The site on TniQ poses a problem of mixed chemistry. Across two helices and the neighbouring loops, small and branched hydrophobic side chains lie among threonines, an arginine and acidic residues, so a binder has to cover nonpolar surface while accommodating charges of both signs.

The target sequence was: MNRVDTAAILEEIAAYDQRDITADTITHWHDTIGHLPKDVASEAVSIHHKTSSFRITPEQLLDIATHITTRQTSAPHRKRRAVMLAYQVNGAINDHCPNCDAQPGHTCTAATGEEAHAPCIARLVGKTTAA

The starting design was an 84-residue helical minibinder: SRERLMQLVLIVAVIETLKADDPGMSEDRVAAMEKDLEALLADPELTPLEAVEKFLKKRGFSPKKQKKVMKAAKEDKKEFEKAM

Predicted structure:
């Protein structure tokens, strides 16, 4: 998107958080997010302000824009990261699963034979569950 | 406001065009030019392009450089009006 489009995105942002826009603001944001399509950047601003009360930064906009462009193709990948984090809580990945018989170091298996989306509850018994 | 945002877009267009023609221009000179251009754009008696033209004449840029900067300013103003 060009500098005019960047200025329009900044006006959308200022409508939410009332930040001052200067010539330096336009230059900086264009240098950092100017490679994005305008419609992707506008959607990222909207998503941010539906899910956060903080002022959006160029880095946060870029992160959301990445999620927008990969949302349909990378949904399993994002779920897998959350799954792997759940296994790291209290070292559940190091335990044998009494439900699906997953060995230490291996994730749980669903009834379908595929990798489960979460550790079996039996593997987590006696551990603090994630909130 | 829309008018203030157009002023900022024009400031960026003018200053970046001038910096591209003179990459050795000091930051102090750039800041002084931005301040002068901003003041002229805020003048209610001037249209945005009249303010840019007056700025270029006041600063004593060559006619060739004035034409180049005015072209860049006109293009960005047109894009701004289209994108509103």
């Amino acid at each position: 998107m060009n500098r005019v489009d960047t200025a329009a995105i900044l006006e959308e942002i200022a409508a939410y958080d009332q930040r001052d826009i200067t010539a330096d603001t336009i230059t900086h944001w264009h240098d950092t997010i100017g490679h994005l399509p305008k419609d992707v950047a506008s959607e990222a601003v909207s998503i941010h302000h539906k899910t956060s009360s903080f002022r959006i930064t160029p880095e946060q906009l870029l992160d959301i824009a990445t999620h927008i462009t990969t949302r349909q193709t990378s949904a399993p990948h994002r779920k897998r990261r959350a799954v792997m984090l759940a296994y790291q809580v209290n070292g559940a990945i190091n335990d044998h699963c009494p439900n699906c018989d997953a060995q230490p170091g291996h994730t749980c298996t669903a009834a379908t034979g595929e990798e489960a989306h979460a550790p079996c509850i039996a593997r987590l018994v006696g551990k603090t569950t994630a909130a | 406001s829309r008018e203030r945002l157009m002023q900022l877009v024009l400031i960026v267009a003018v200053i970046e065009t001038l910096k591209a023609d003179d990459p050795g221009m000091s930051e102090d000179r750039v800041a002084a030019m931005e301040k002068d251009l901003e003041a002229l754009l805020a003048d209610p008696e001037l249209t945005p392009l009249e303010a840019v033209e007056k700025f270029l004449k006041k600063r004593g840029f060559s006619p060739k450089k004035q034409k180049k900067v005015m072209k860049a300013a006109k293009e960005d103003k047109k894009e701004f009006e289209k994108a509103m």

All structures and binding effects described here were computed, not observed in an experiment. Mutations were always in the binder, and target residues are identified as such.

The first mutant combined V12->A in helix 1 with E79->A in helix 4. V12 had rested against target R3, A23 and I26, and E79 against target V4. Predicted affinity increased greatly. A12 touched only target A23 and A79 stayed on target V4, while A13 gained packing with target R3, E16 gained it with target T27, and L8 left target I26. A smaller residue at 12 may have let helix 1 settle closer, though removing a charge beside a valine could also have helped. Both mutations were carried forward.

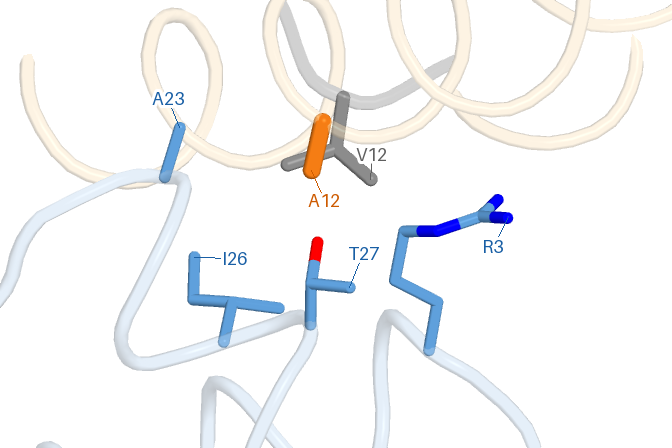
V12->A, with the old side chain in gray, the new one in orange, and target R3, A23, I26 and T27 in blue. Dashes in these pictures mark polar contacts in a single prediction; the text goes by what most predictions agree on, which may be fewer bonds.

E34->Q in helix 2 came with V69->A in helix 4. E34 had sat near the like charge of target D24, and V69 had no lasting target contact. The mutant ranked better. Q34 hydrogen-bonded to target D24, A12 picked up target I26, and A69 remained out of contact. Trading repulsion for a hydrogen bond was the likeliest explanation. Both mutations joined the best design so far.

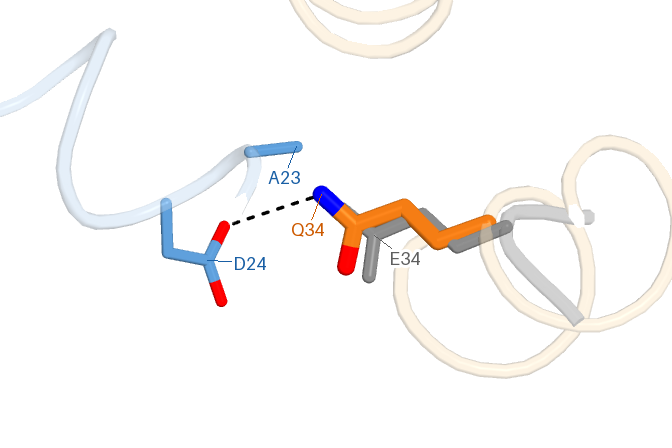
E34->Q beside target A23 and D24.

L5->V and A13->D altered helix 1, where L5 lay against target A7 and E11, and A13 against target R3. Predicted affinity decreased sharply, and neither was kept. No reliable binding pose emerged, so lost leucine packing and a poorly accommodated carboxylate were only possibilities.

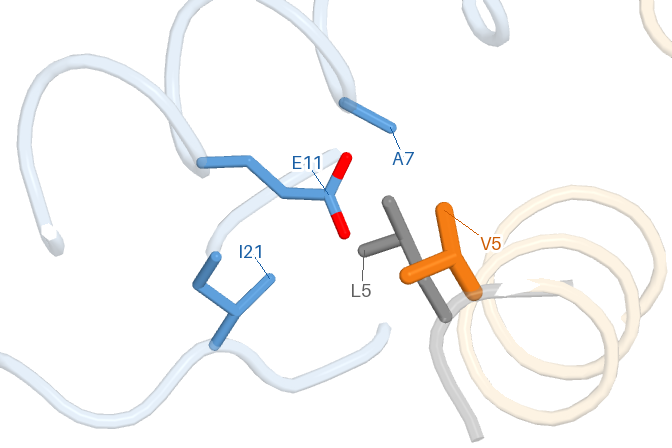
L5->V near target A7, E11 and I21.

K78->D and K82->R replaced helix 4 lysines that had no persistent contact with the target. The ranking was essentially unchanged, and the lysines stayed. The new residues did not engage the target either. E16 lost its salt bridge to target R3 and its hydrogen bond to target T27, and the contacts did not explain why that cost so little.

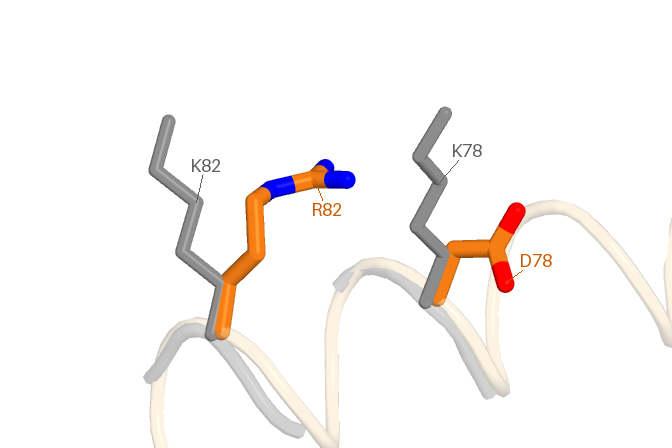
K78->D and K82->R, with no target residue near enough to draw.

L8->V and A13->G each trimmed helix 1, where L8 had covered target I21 and T22, and A13 had met target R3. This mutant was expected to be a weaker binder and was dropped. V8 kept the leucine's partners and added target A23 and I26, and V9 packed against target R3, but G13 hardly reached that arginine. Glycine's missing methyl and poor helix propensity may have outweighed the added contacts.

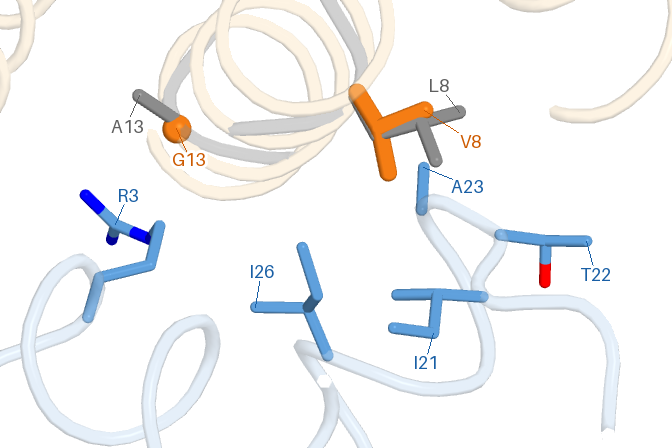
L8->V and A13->G with target R3, I21, T22, A23 and I26.

Also in helix 1, V9->I was paired with K19->R. V9 had only grazed target R3, V4, A7 and I26, and K19 had no regular partner on the target. Predicted affinity held about level, and the pair was not adopted. I9 packed against target V4 and A7, while R19 stayed unengaged. There seemed to be room for one more carbon at 9, with little reward.

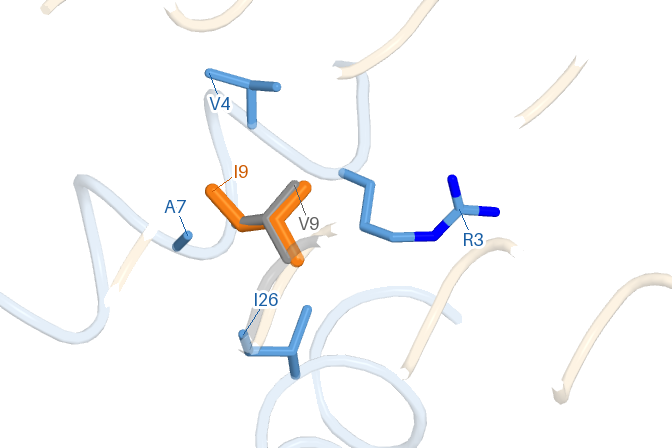
V9->I among target R3, V4, A7 and I26.

L5->F and A13->M enlarged the leucine on target A7 and E11 and the alanine on target R3. The mutant ranked far worse and was discarded. It could not be placed on the target with confidence; crowding at either position was a plausible cause.

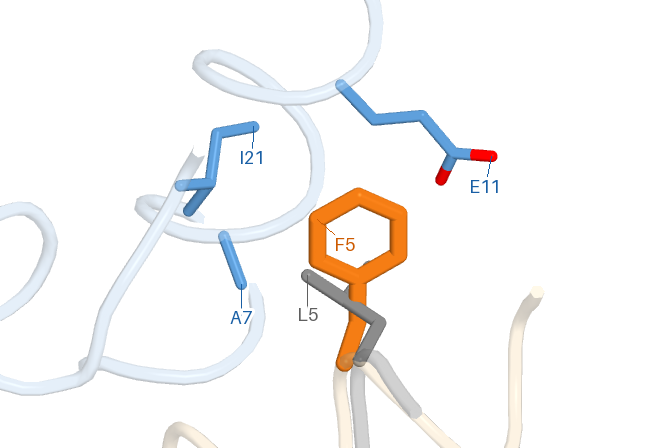
L5->F facing target A7, E11 and I21.

L5->Y and V9->M changed neighbouring helical turns, one in contact with target A7 and E11, the other skimming target R3, V4, A7 and I26. The pair was computed to be strongly unfavorable and was not retained. The pose was uncertain, perhaps because the longer side chains held helix 1 off the surface.

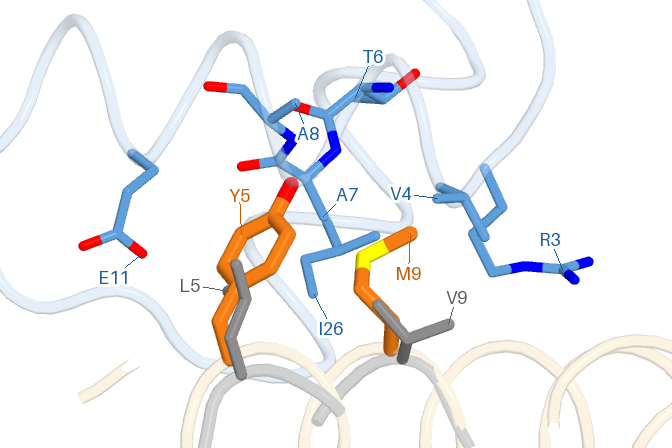
L5->Y and V9->M laid onto the earlier design's pose, near target V4, A7, E11 and I26.

V9->D put a charge at that lightly contacting position, while D76->L replaced a helix 4 aspartate that formed a salt bridge with target R3. A large decrease in predicted affinity ruled the pair out. No dependable complex was found. Burying a carboxylate and losing the salt bridge could each have been costly.

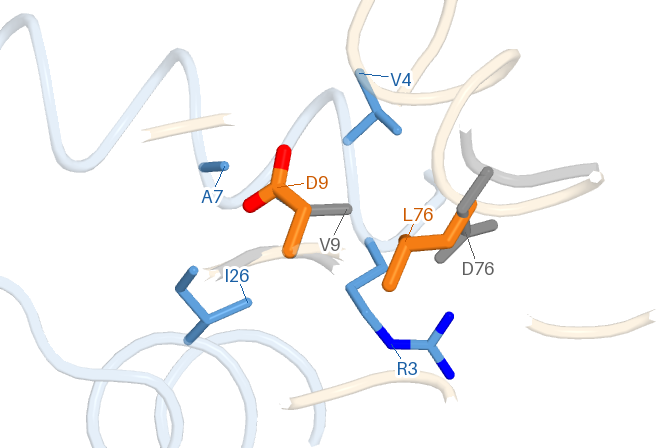
V9->D and D76->L overlaid on the earlier pose, with target R3, V4, A7 and I26.

L5->K was tried with E16->D. L5 had leaned on target A7 and E11, while E16 had paired with target R3 and both packed against and hydrogen-bonded to target T27. The mutant ranked much worse and was set aside. D16 preserved those interactions and K5 made a salt bridge to target E11, but K5 lost target A7, and M84 lost target A8. The new ion pair apparently did not repay the missing nonpolar packing.

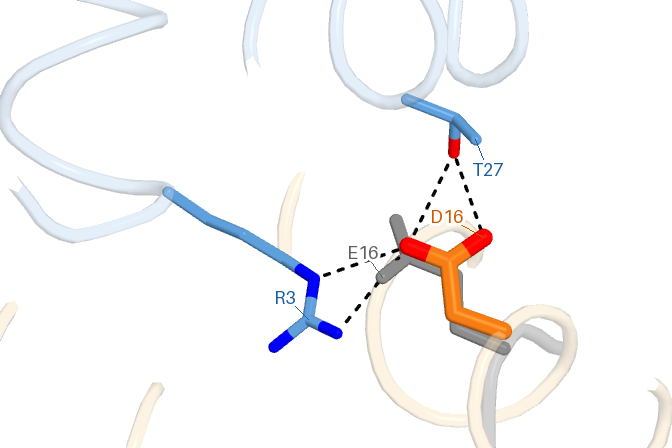
E16->D with target R3 and T27.

L5->W and L8->F put aromatic rings in place of the leucines lying on target A7 and E11 and on target I21 and T22. A far weaker binder was expected, so the leucines remained. There was no trustworthy pose to inspect, though the rings may have been too bulky for this face.

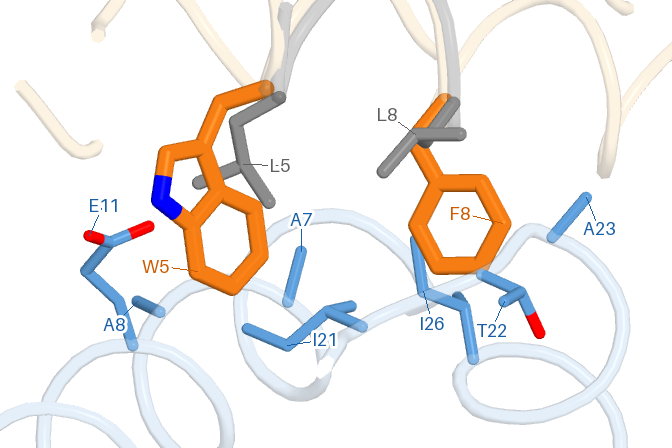
L5->W and L8->F superimposed on the earlier pose, near target A7, E11, I21 and T22.

V9->Y and D76->E changed the valine that brushed target R3, V4, A7 and I26 and the aspartate paired with target R3. Predicted affinity decreased steeply, and both were rejected. The binding geometry was unresolved. Since glutamate kept the charge, the tyrosine was the more obvious suspect, although the acid's length might also have mattered.

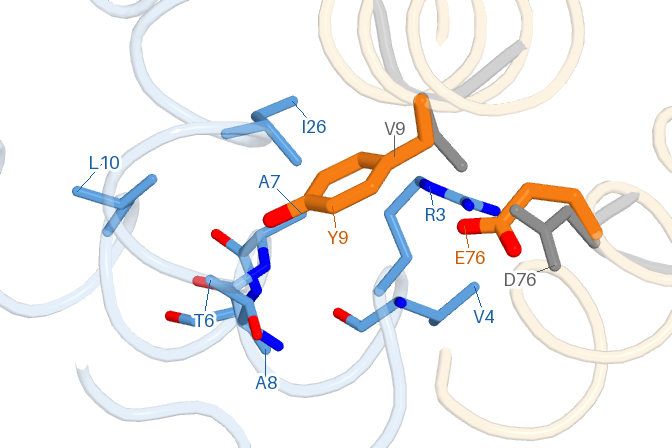
V9->Y and D76->E laid onto the earlier pose, near target R3, V4, A7 and I26.

V9->Y was also combined with A12->Q, replacing the loosely contacting valine and the alanine seated on target A23 and I26. This combination was computed to be highly unfavorable and went no further. It gave no convincing pose, which would fit a shortage of room beneath helix 1 at either position.

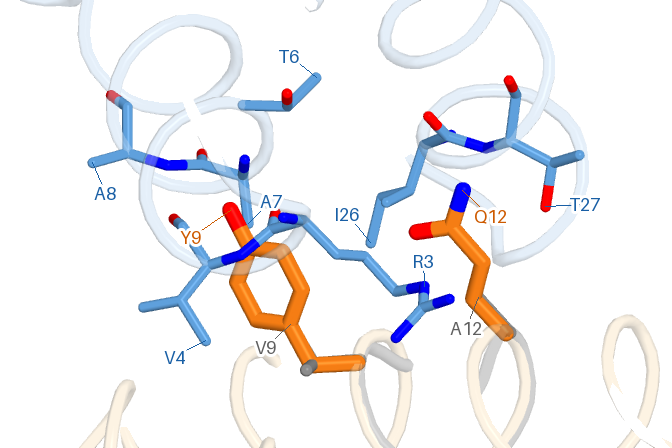
V9->Y and A12->Q overlaid on the earlier pose, near target R3, A7, I26 and T27.

E16->D shortened the acid that engaged target R3 and T27, and A79->W enlarged the alanine on target V4. The mutant ranked about level with the best design so far and did not replace it. D16 retained the salt bridge, hydrogen bond and packing, and W79 still lay on target V4. Both positions appeared tolerant of these changes in size.

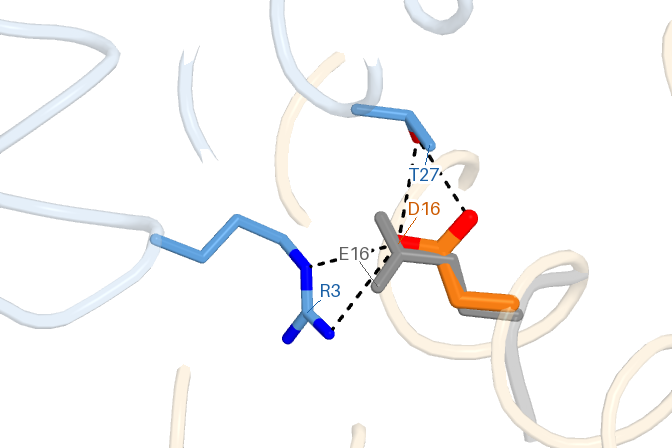
E16->D alongside target R3 and T27.

E16->G removed the side chain serving target R3 and T27, while Q34->R replaced the hydrogen-bond partner of target D24. Predicted affinity decreased, and neither was carried forward. R34 formed a salt bridge with target D24, but G16 made no lasting contact and A12 lost target A23. The losses on helix 1, perhaps including helical stability, probably exceeded any gain from arginine.

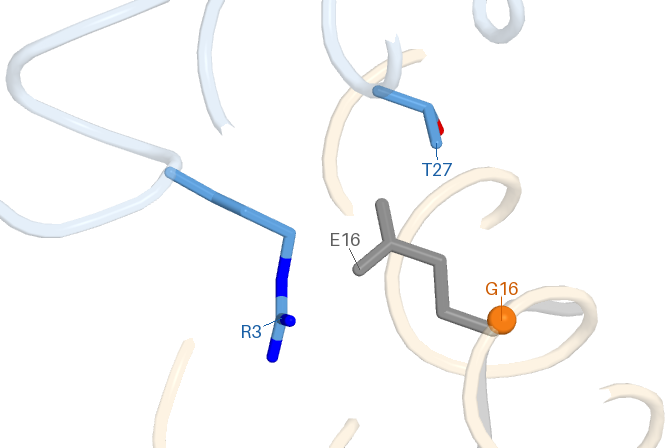
E16->G opposite target R3 and T27.

V9->F accompanied E16->D, altering the valine that skimmed target R3, V4, A7 and I26 and the glutamate on target R3 and T27. The mutant was expected to be a much weaker binder and was abandoned. No reliable pose was obtained. Because D16 had been tolerated alongside W79, the ring at 9 was the probable cause.

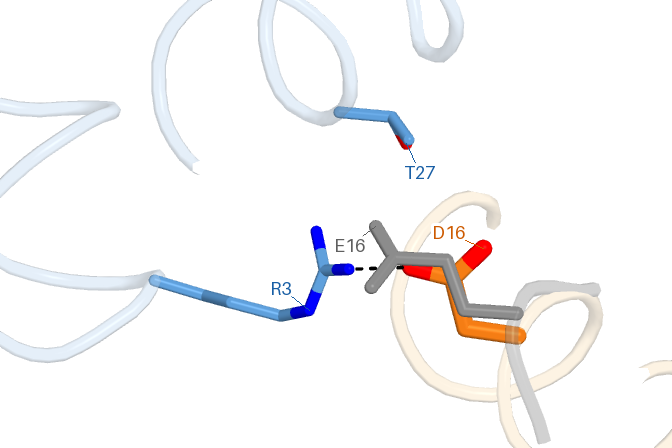
E16->D shown with target R3 and T27.

L5->Q made the contact with target A7 and E11 polar, and Q34->I made the partner of target D24 nonpolar. The pair ranked far worse and was not kept. Q5 touched and hydrogen-bonded to target E11 but left target A7, and I34 scarcely reached target D24. The hydrogen bond from E16 moved from target T27 to target H30, A12 lost target A23, and M84 lost target A8. New packing of V9 on target V4 and E16 on target R3 evidently did not compensate.

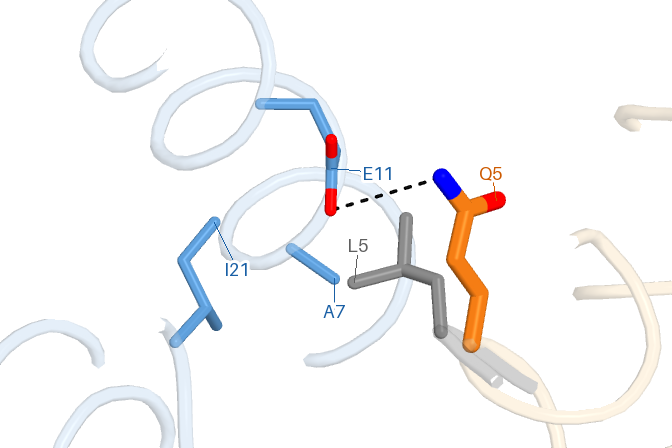
L5->Q near target A7, E11 and I21.

L5->F and Q34->A replaced the leucine on target A7 and E11 and the glutamine bonded to target D24. Predicted affinity decreased greatly, and the mutant was discarded. F5 covered target A7, E11 and I21, and E16 and D76 gained packing with target R3. However, A34 lost target D24, A12 lost target A23, and M84 lost target A8. The ring may have shifted the binder, but its effect could not be separated from the missing hydrogen bond.

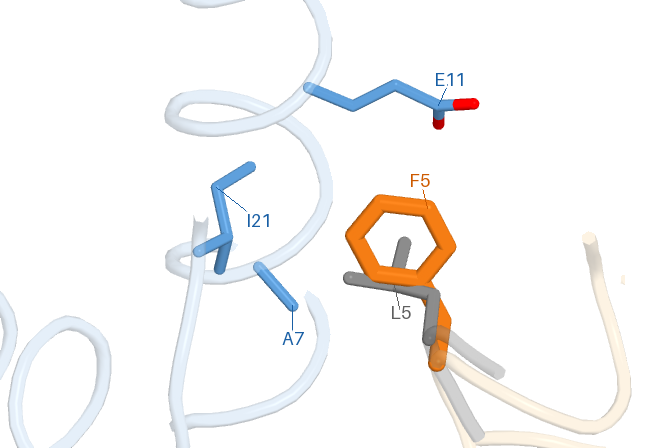
L5->F with target A7, E11 and I21.

The best design overall was the second mutant, carrying V12->A, E34->Q, V69->A and E79->A. It ranked far better than the start, and its interface was predicted with confidence.

Its sequence was: SRERLMQLVLIAAVIETLKADDPGMSEDRVAAMQKDLEALLADPELTPLEAVEKFLKKRGFSPKKQKKAMKAAKEDKKAFEKAM

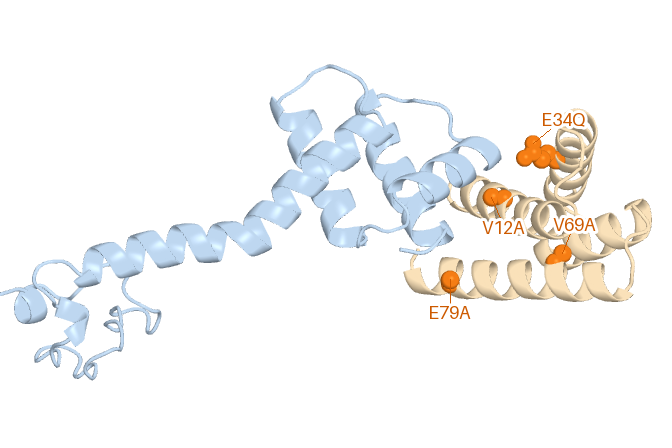
The final complex, with the target in pale blue, the binder in pale orange, and side chains that differ from the start as orange spheres.

Because mutations came in pairs, preferences at single positions remain inferences. The predictions favored a close-fitting aliphatic face on helix 1: L5 on target A7 and E11, L8 on target I21 and T22, I11 on target A23, valine or isoleucine at 9, and small alanines at 12 and 13 against target A23, I26 and R3. Around that face they favored acids at 16 and 76 for target R3, with 16 also reaching target T27, and a neutral hydrogen-bonding residue at 34 for target D24. Nonpolar residues at 79, 80 and 84 covered target V4 and A8, with room for bulk at 79. The predictions argued against replacing L5, placing bulky or charged residues at 9, 12 or 13, putting glycine in helix 1, and facing target D24 with another acid. Mutants that gained a salt bridge while giving up packing ranked worse.